The target is a glycoside hydrolase family protein from Gammaproteobacteria.

Target sequence: QLVIEKGQLALADCLTNQRVAQDTFDALSSHGHNVGMPSTCASRAVGLINAGRMAEGCKALAWAADGKTPVWAYVTDTQGRKVFVPGLHARRLAEVKLCEASL

Starting antibody Fv, with heavy and light chains each numbered sequentially: VH: EVQLQQSGAELVKAGASVKLSCPASGLKFTYSIMHWVKQRPEQGLEWIGRIDTKNGNTKFDPKFQGKATITADTSSNTAYLQLSSLTSEDTAVYYCAREGLGALAYWGQGTTLTVSS VL: DIQMTQSSSSFSVSLGDRVTITCKATEDLALELAWYQQKPGSAPRLLISGDSFHLTGVPSRFSGSGSGKDYTLSITSLQTEDVATYYCQQSSDELRTFGGGTKLEIK

Predicted structure:
């Protein structure tokens, strides 16, 4: 589909690691589709994957650098507050699992 | 490799506006988060704000709301910082930076702005 | 907004010293912060982002540590090229606030 094709082209441009497995690429594409490709490309996850730190990069799709605080799992409510969304966190965890599948 | 070649030094009168440019190369500009940082002489770094170059969304430190405008032009791969109603407090070096690794991974060389009375 | 405090504005140091620079945040950062080195006349340079210590180009004598609101940058065996100003910056929030900086000066 058109959306998949554009997303794949955008992600391929910011991934400098030529050894990224299809499962990892697909997980990053899912993340970028959801949060925006510029945000995915600027993330710790993509930065770590580009440096060859694959497992750490995959986990960074769901977890902060402390390894235990959710990231990319919040929305801003009408009062400007960050609200944790369990469904978004579940999606991040599924993306981590897919990202790690061929490691 | 990523290069951010900022525009040259500017001397501008108080009360005027200025628009500083940050042309980027070695990257796909439309997939970038671009930031601007102020540094007054002999002072620390102050984060001004950032722009998502694909959708144009910006965020600013409240201190710069109303003072700064950040824009991007994807046809020229250039981020811009516009400063209005200039005063001597605006005399500083202004850096652009591209986000990577969740931080400011790539920096321009800075543009010196001098505001004269 | 998250505020970042570097309590020491400068340190007098000698080559070979172990140097520790501190940074305190007003909120828990979950280790989402960055450290930058800036030499006079130059742009800042990213040293560390969260758990990214072993990236190419940053000497292994630099290390970061901390949790919650309290963070440190350590330099083991200070070299001449490490004499600079160091800034922390939180990346836990959209407003990427810097600390005030800590300048290293040779005794």
């Amino acid at each position: 589909q058109l959306v998949i094709e554009k997303g794949q082209l955008a992600l391929a441009d910011c991934l400098t690691n030529q050894r990224v497995a299809q499962d990892t690429f697909d997980a990053l594409s899912s993340h970028g589709h959801n949060v925006g490709m510029p945000s995915t490309c600027a993330s710790r996850a993509v930065g770590l994957i580009n440096a060859g730190r694959m497992a750490e990069g995959c986990k960074a799709l769901a977890w902060a650098a402390d390894g235990k605080t959710p990231v990319w799992a919040y929305v801003t409510d009408t009062q400007g507050r960050k609200v944790f969304v369990p469904g978004l966190h579940a999606r991040r965890l599924a993306e981590v699992k897919l990202c790690e599948a061929s490691l | 490799e990523v290069q951010l070649q900022q525009s040259g030094a500017e001397l501008v009168k108080a009360g005027a506006s200025v628009k500083l440019s940050c042309p980027a190369s070695g990257l796909k500009f439309t997939y970038s988060i671009m930031h601007w940082v102020k540094q007054r002489p002999e002072q620390g770094l102050e984060w001004i704000g950032r722009i998502d170059t694909k959708n144009g969304n910006t965020k600013f430190d409240p201190k710069f709301q109303g003072k700064a405008t950040i824009t991007a032009d994807t046809s020229s791969n250039t981020a811009y910082l516009q400063l209005s109603s200039l005063t001597s407090e605006d005399t500083a070096v202004y850096y652009c930076a591209r986000e990577g690794l969740g931080a400011l991974a790539y920096w321009g060389q800075g543009t010196t702005l001098t505001v004269s009375s | 907004d998250i505020q970042m405090t570097q309590s020491s504005s400068s340190f007098s140091v000698s080559l070979g010293d172990r140097v520790t620079i501190t940074c305190k945040a007003t909120e828990d950062l979950a280790l989402e912060l960055a450290w930058y080195q800036q030499k006079p006349g130059s742009a800042p340079r990213l040293l560390i982002s969260g758990d990214s210590f072993h990236l190419t180009g940053v000497p292994s004598r630099f290390s970061g540590s901390g949790s919650g609101k309290d963070y440190t940058l350590s330099i083991t065996s200070l070299q001449t090229e490490d004499v600079a100003t160091y800034y922390c910056q939180q990346s836990s929030d959209e407003l990427r606030t810097f600390g005030g900086g800590t300048k290293l000066e040779i005794k």

All structures and binding outcomes here are computer predictions, not measurements.

Q: Round 1 combines light S49L and D51Q. Framework Ser49 grazes target Arg44, while Asp51 in CDR-L2 forms a salt bridge with it, hydrogen-bonds through its backbone to target Arg53 and lies near the like-charged target Glu56. What happens?

A: The pair is predicted to weaken binding greatly, and the starting design remains the incumbent. The model cannot place the variant reliably. Losing the charge that pairs with Arg44 is a plausible cause, but the bulkier leucine could also contribute.

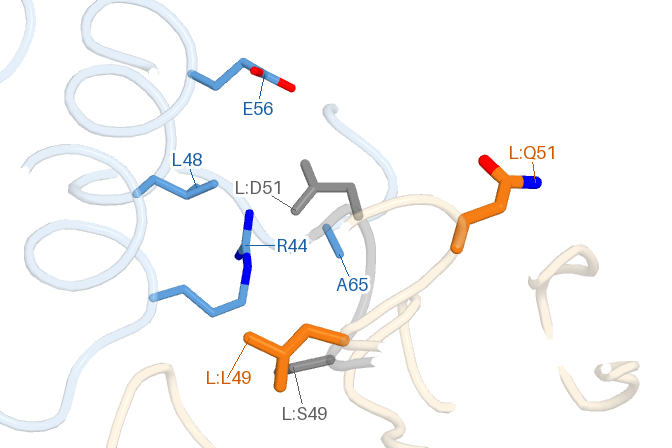
Light S49L and D51Q, overlaid on the earlier pose near target Arg44, Leu48 and Glu56, with old side chains gray, new ones orange and target residues blue. Here and below, any dashes link polar atoms that lie close in one sampled model; the text goes by what most predictions agree on, which may be fewer bonds.

Q: Heavy Ile33 in CDR-H1 rests against target Pro38. How does I33E fare in round 2?

A: It is expected to reduce affinity sharply and is dropped. No dependable pose emerges. A carboxylate is probably costly to shield from water against a nonpolar proline ring.

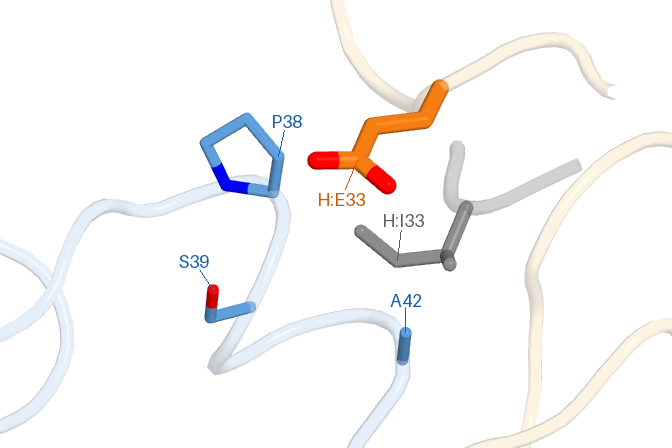
Heavy I33E beside target Pro38, Ser39 and Ala42.

Q: Round 3 pairs heavy G102Y with light S52Y. Gly102 in CDR-H3 shares a backbone hydrogen bond with target Ala42, and Ser52 in CDR-L2 brushes target Leu48 and Arg53. What do two tyrosines do?

A: They are predicted to destabilize the complex severely, so the incumbent stays. The binding geometry becomes uncertain. A large ring may not fit where the two backbones meet, though either substitution could be responsible.

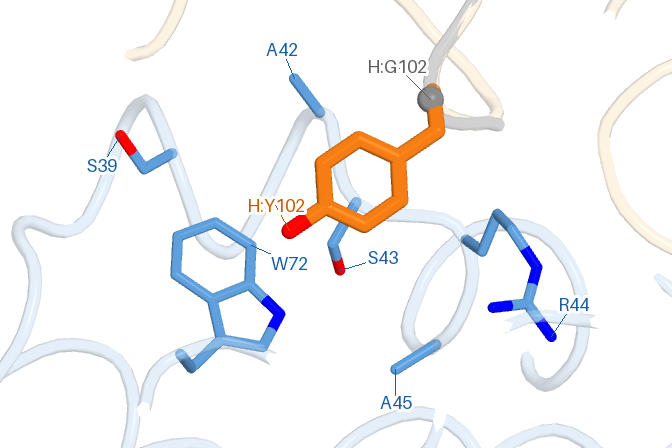
Heavy G102Y, superimposed on the earlier pose near target Ala42, Ser43, Arg44 and Trp72.

Q: Light Glu32 in CDR-L1 forms a salt bridge with target Arg44, leans on target Ala64 and hydrogen-bonds to the backbone of target Ala65. What follows from E32P in round 4?

A: The variant is predicted to bind far worse and is discarded. It has no trustworthy pose. Proline cannot replace the glutamate's polar interactions, and its ring may also distort the loop.

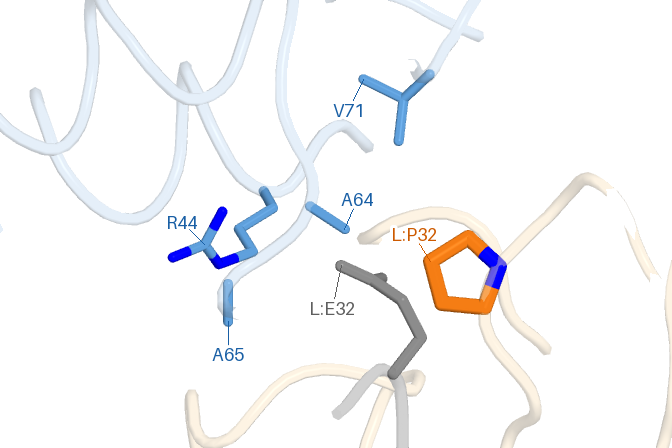
Light E32P with target Arg44, Ala64 and Ala65.

Q: Round 5 tries light L31K in CDR-L1, where the leucine lies against Ala65 and Asp66 in a target loop. What is the effect?

A: The substitution is predicted to strengthen binding, and this design becomes the incumbent. Lys31 touches the same two residues. Its long carbon chain may preserve the packing while its positive charge complements Asp66, although no salt bridge is seen.

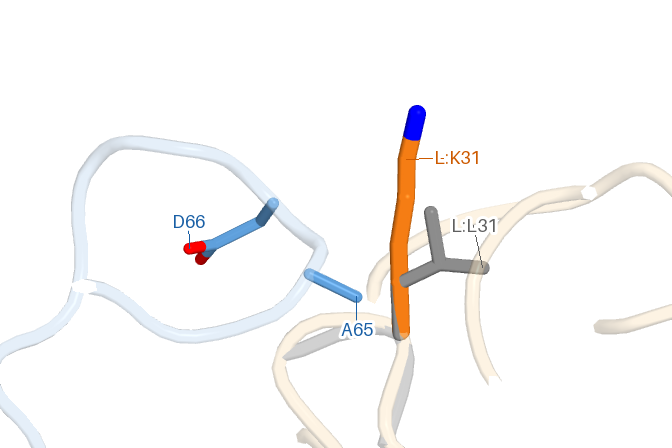
Light L31K next to target Ala65 and Asp66.

Q: Round 6 makes heavy I33Y and E99N. Ile33 contacts target Pro38, and Glu99 in CDR-H3 contacts target Ala42. How does this compare with the incumbent?

A: The predicted effect is strongly negative, and neither is kept. Tyr33 hydrogen-bonds to target Ser39 and Asn99 still meets Ala42, but heavy Asp52 and Lys54 both lose their packing on Pro38. The tyrosine may push this patch apart, though the asparagine's share is unknown.

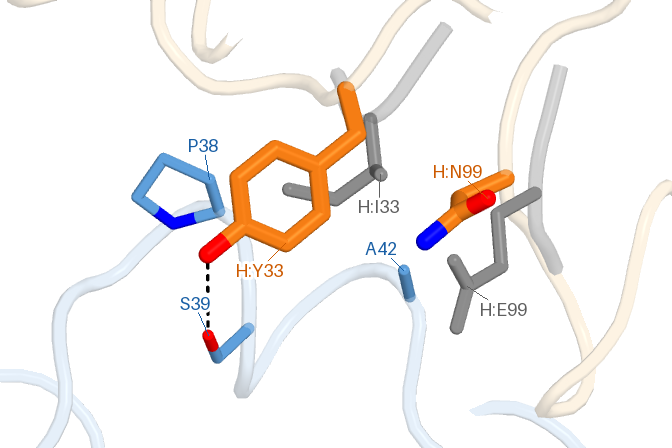
Heavy I33Y and E99N around target Pro38, Ser39 and Ala42.

Q: In CDR-H3, heavy Gly100 skims target Ala42, while Leu101 makes a backbone hydrogen bond with it and covers target Gly47. What comes of G100V with L101F in round 7?

A: Together they are expected to reduce affinity greatly, and the incumbent holds. Val100 and Phe101 keep the old contacts, so these do not explain the loss. One possibility is that a branched valine strains a loop shape that glycine permits.

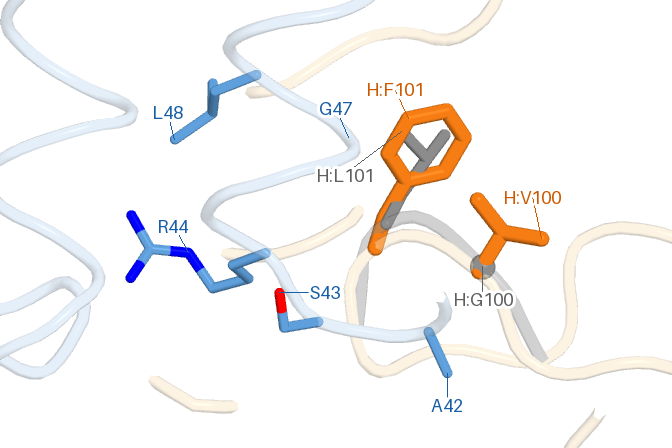
Heavy G100V and L101F near target Ala42, Arg44 and Gly47.

Q: Round 8 combines heavy K28N with L101F. Lys28 in CDR-H1 lies against target Asp13, and Leu101 meets target Ala42 and Gly47. What is the result?

A: This pair is expected to enhance affinity, and both substitutions join light Lys31 in the new incumbent. Asn28 hydrogen-bonds to Asp13, while Phe101 retains the backbone bond to Ala42 and the packing on Gly47. The new bond could help, as could a flat ring over a helix glycine, but the credit cannot be divided. Since Phe101 is accepted here, G100V is the likelier culprit in round 7.

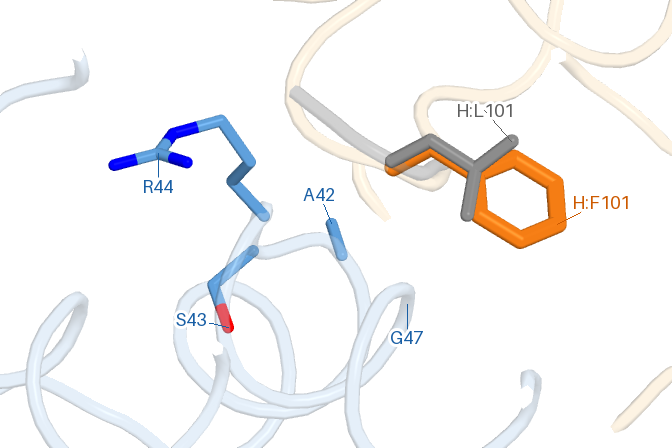
Heavy L101F beside target Ala42, Ser43, Arg44 and Gly47.

Q: Heavy Asn28 now hydrogen-bonds to target Asp13, and heavy Lys54 in CDR-H2 touches target Pro38. What do N28R and K54L do in round 9?

A: Predicted binding is about the same, so neither is adopted. Arg28 forms a salt bridge with Asp13 and reaches target Ala10, while Leu54 maintains the Pro38 contact. Both positions may be permissive, or the two effects may cancel.

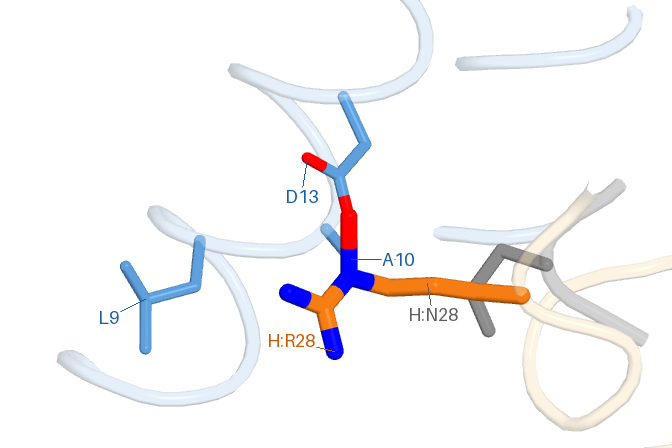
Heavy N28R with target Leu9, Ala10 and Asp13.

Q: Round 10 joins heavy E99L to light S92W. Glu99 sits against target Ala42, and Ser92 in CDR-L3 only just reaches target Lys82. Does anything change?

A: The predicted effect is roughly neutral, leaving the incumbent in place. Leu99 keeps the Ala42 contact, suggesting that no charge is needed there. Trp92 lies on target Thr69 and Tyr74, and its backbone hydrogen-bonds to Lys82, but light Ala30 stops packing against target Asp66. Gains and losses may balance.

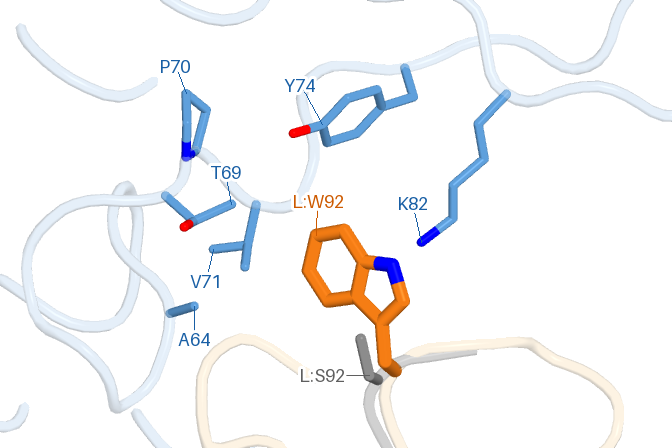
Light S92W near target Thr69, Tyr74 and Lys82.

Q: Round 11 returns to heavy Ile33, which packs against target Pro38. How does I33T perform?

A: It is predicted to bind much worse and is set aside. Thr33 only grazes target Pro38, Ser39 and Ala42, and heavy Lys54 loses its Pro38 contact too. Threonine is branched like isoleucine but seems too short and polar to fill this space.

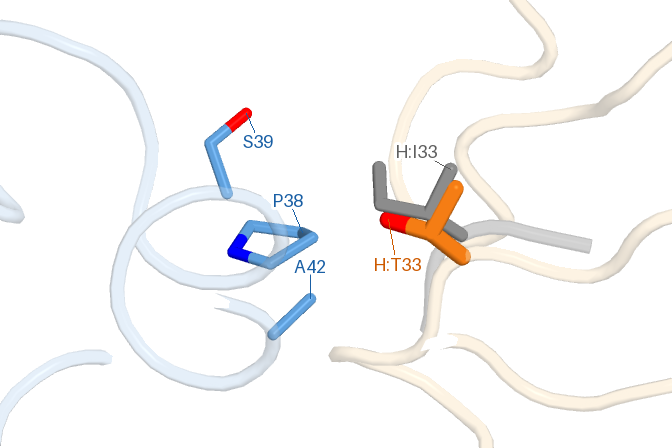
Heavy I33T facing target Pro38, Ser39 and Ala42.

Q: Round 12 tests light S92W alone, replacing the serine that brushes target Lys82. What happens?

A: Affinity is expected to stay much as it is, and Ser92 remains. The contacts with target Thr69, Tyr74 and Lys82 reappear, this time without losses elsewhere. They do not explain the flat result, which shows that a larger interface need not improve a prediction.

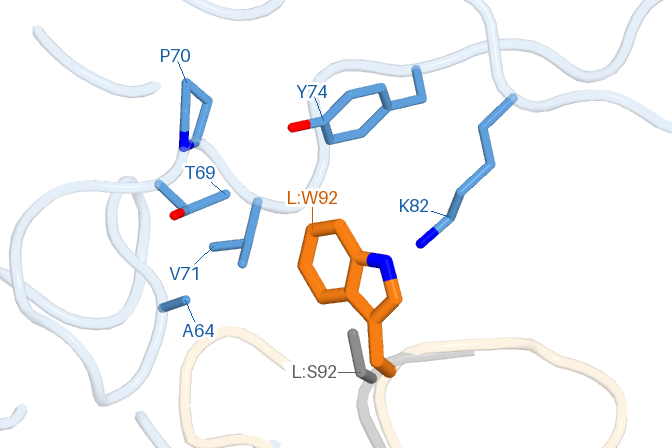
Light S92W among target Thr69, Pro70, Tyr74 and Lys82.

Q: Light Phe53 in CDR-L2 spreads across target Gly47, Leu48, Ala51 and Arg53. What does F53I do in round 13?

A: The predicted stability of the complex hardly changes, and the incumbent stands. Ile53 packs only against Leu48. That nonpolar contact may be enough, with the ring's wider reach adding little.

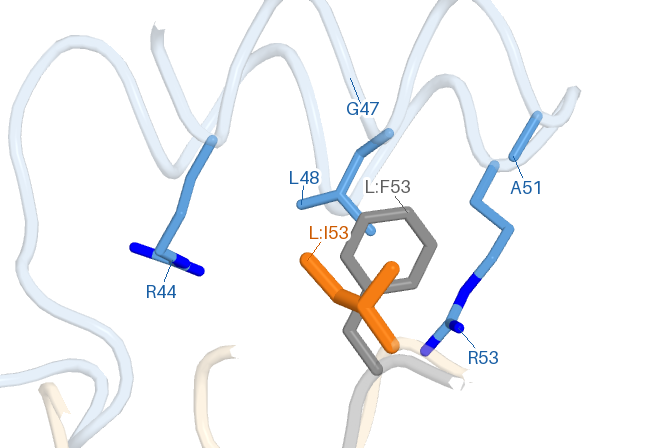
Light F53I beside target Gly47, Leu48, Ala51 and Arg53.

Q: Light Ser91 in CDR-L3 makes no consistent contact with the target. What is the effect of S91A in round 14?

A: No real change in binding is predicted, so the serine stays. Ala91 is likewise out of contact, and the lost hydroxyl apparently does little to support the interface.

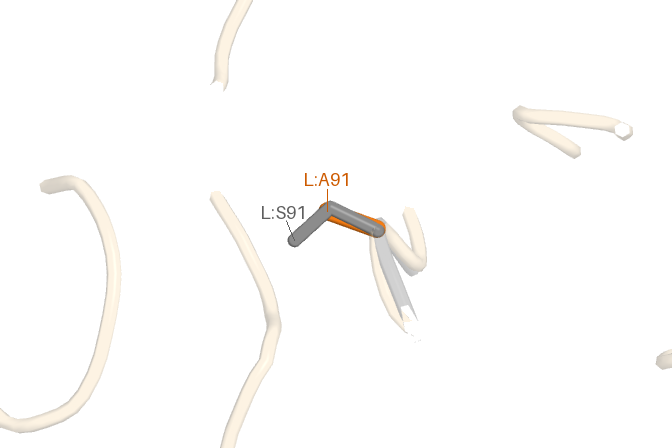
Light S91A, with no target residue near enough to be drawn.

Q: Round 15 makes heavy I33L, again at the isoleucine that meets target Pro38. How does leucine compare?

A: It is predicted to bind about as well, and Ile33 is retained. Leu33 contacts Pro38 and also target Ala42. Set beside glutamate, threonine and the paired tyrosine, this suggests a need for a medium-sized aliphatic side chain, with some freedom in branching.

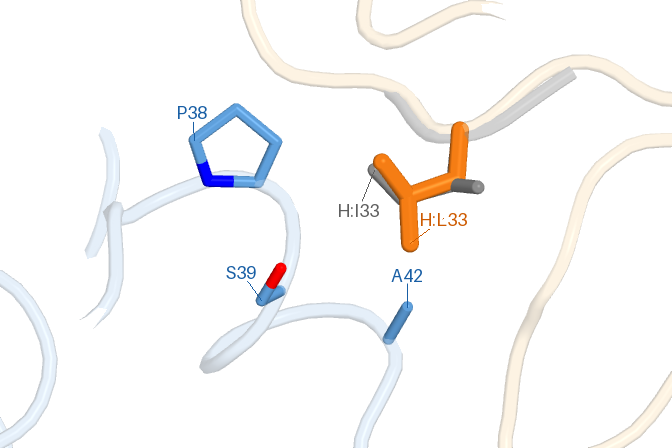
Heavy I33L against target Pro38, Ser39 and Ala42.

Q: Light Gly50 in CDR-L2 lightly touches target Arg44 and Ala65. What follows from G50R in round 16?

A: A large drop in affinity is expected, and the substitution is rejected. The model finds no convincing arrangement for the complex. Arginine probably crowds a tight spot and brings an unwelcome positive charge close to Arg44.

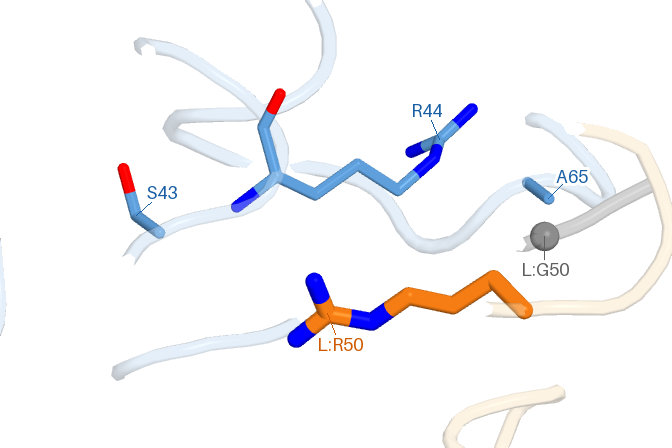
Light G50R near target Ser43, Arg44 and Ala65.

Q: Round 17 combines heavy E99L and light F53I. Glu99 touches target Ala42, while Phe53 covers target Gly47, Leu48, Ala51 and Arg53. What do they do together?

A: The predicted effect is negligible, and the incumbent continues. Leu99 still meets Ala42, and Ile53 again keeps only Leu48. This agrees with rounds 10 and 13, suggesting that both sites accept an aliphatic replacement without benefiting from it.

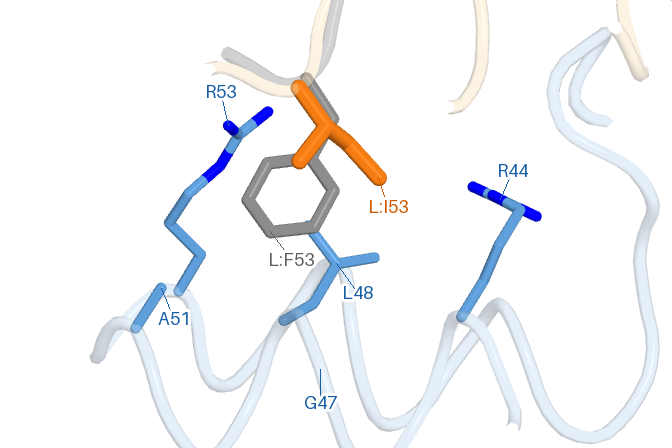
Light F53I with target Gly47, Leu48, Ala51 and Arg53.

Q: Heavy Asp52 in CDR-H2 lies against target Pro38. How does D52F fare in round 18?

A: It is predicted to weaken binding substantially and is not kept. Phe52 touches Pro38, but heavy Lys54 no longer does. The ring may displace its neighbor, or the aspartate may be needed to shape the loop.

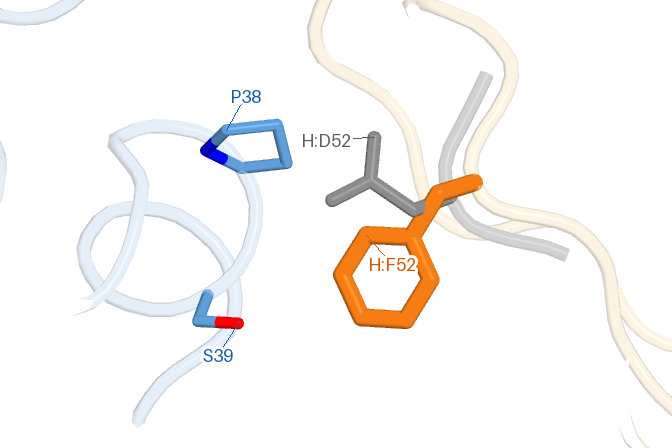
Heavy D52F next to target Pro38 and Ser39.

The best design overall is the incumbent from round 8, carrying light L31K, heavy K28N and heavy L101F. It is predicted to bind far better than the starting design, and its interface is modelled with confidence.

Final sequence: VH: EVQLQQSGAELVKAGASVKLSCPASGLNFTYSIMHWVKQRPEQGLEWIGRIDTKNGNTKFDPKFQGKATITADTSSNTAYLQLSSLTSEDTAVYYCAREGFGALAYWGQGTTLTVSS VL: DIQMTQSSSSFSVSLGDRVTITCKATEDLAKELAWYQQKPGSAPRLLISGDSFHLTGVPSRFSGSGSGKDYTLSITSLQTEDVATYYCQQSSDELRTFGGGTKLEIK

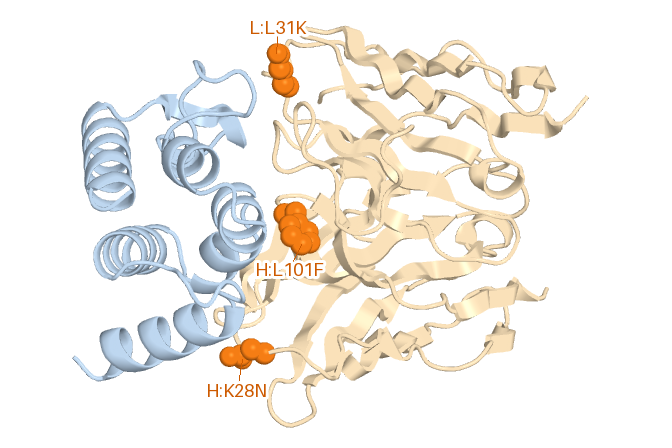
The whole final complex, with the target pale blue, the binder pale orange and side chains that differ from the start as orange spheres.

The predictions favor a close fit around target Pro38, supplied by heavy Tyr31, Ile33, Asp52 and Lys54. Heavy position 33 suits isoleucine or leucine, and position 52 does better with aspartate than with phenylalanine. Along target Ala42 and Gly47, they favor preserving the backbone hydrogen bonds of heavy residues 101 and 102, with phenylalanine at 101 and probably glycines on either side.

Near target Arg44, the predictions favor retaining light Glu32 and probably Asp51, with glycine at light position 50. Target Asp66 is best matched by lysine at light position 31, beside the backbone bond from light Ala30. Target Asp13 accepts a hydrogen-bond donor such as asparagine at heavy position 28, although that substitution's own contribution is unresolved. Heavy position 99 and light positions 53, 91 and 92 tolerate some change, with no predicted gain.

The changes to avoid are charged or small polar residues at heavy position 33, added bulk around target Pro38 or at the interface glycines, and loss of acidic partners or added positive charge beside target Arg44.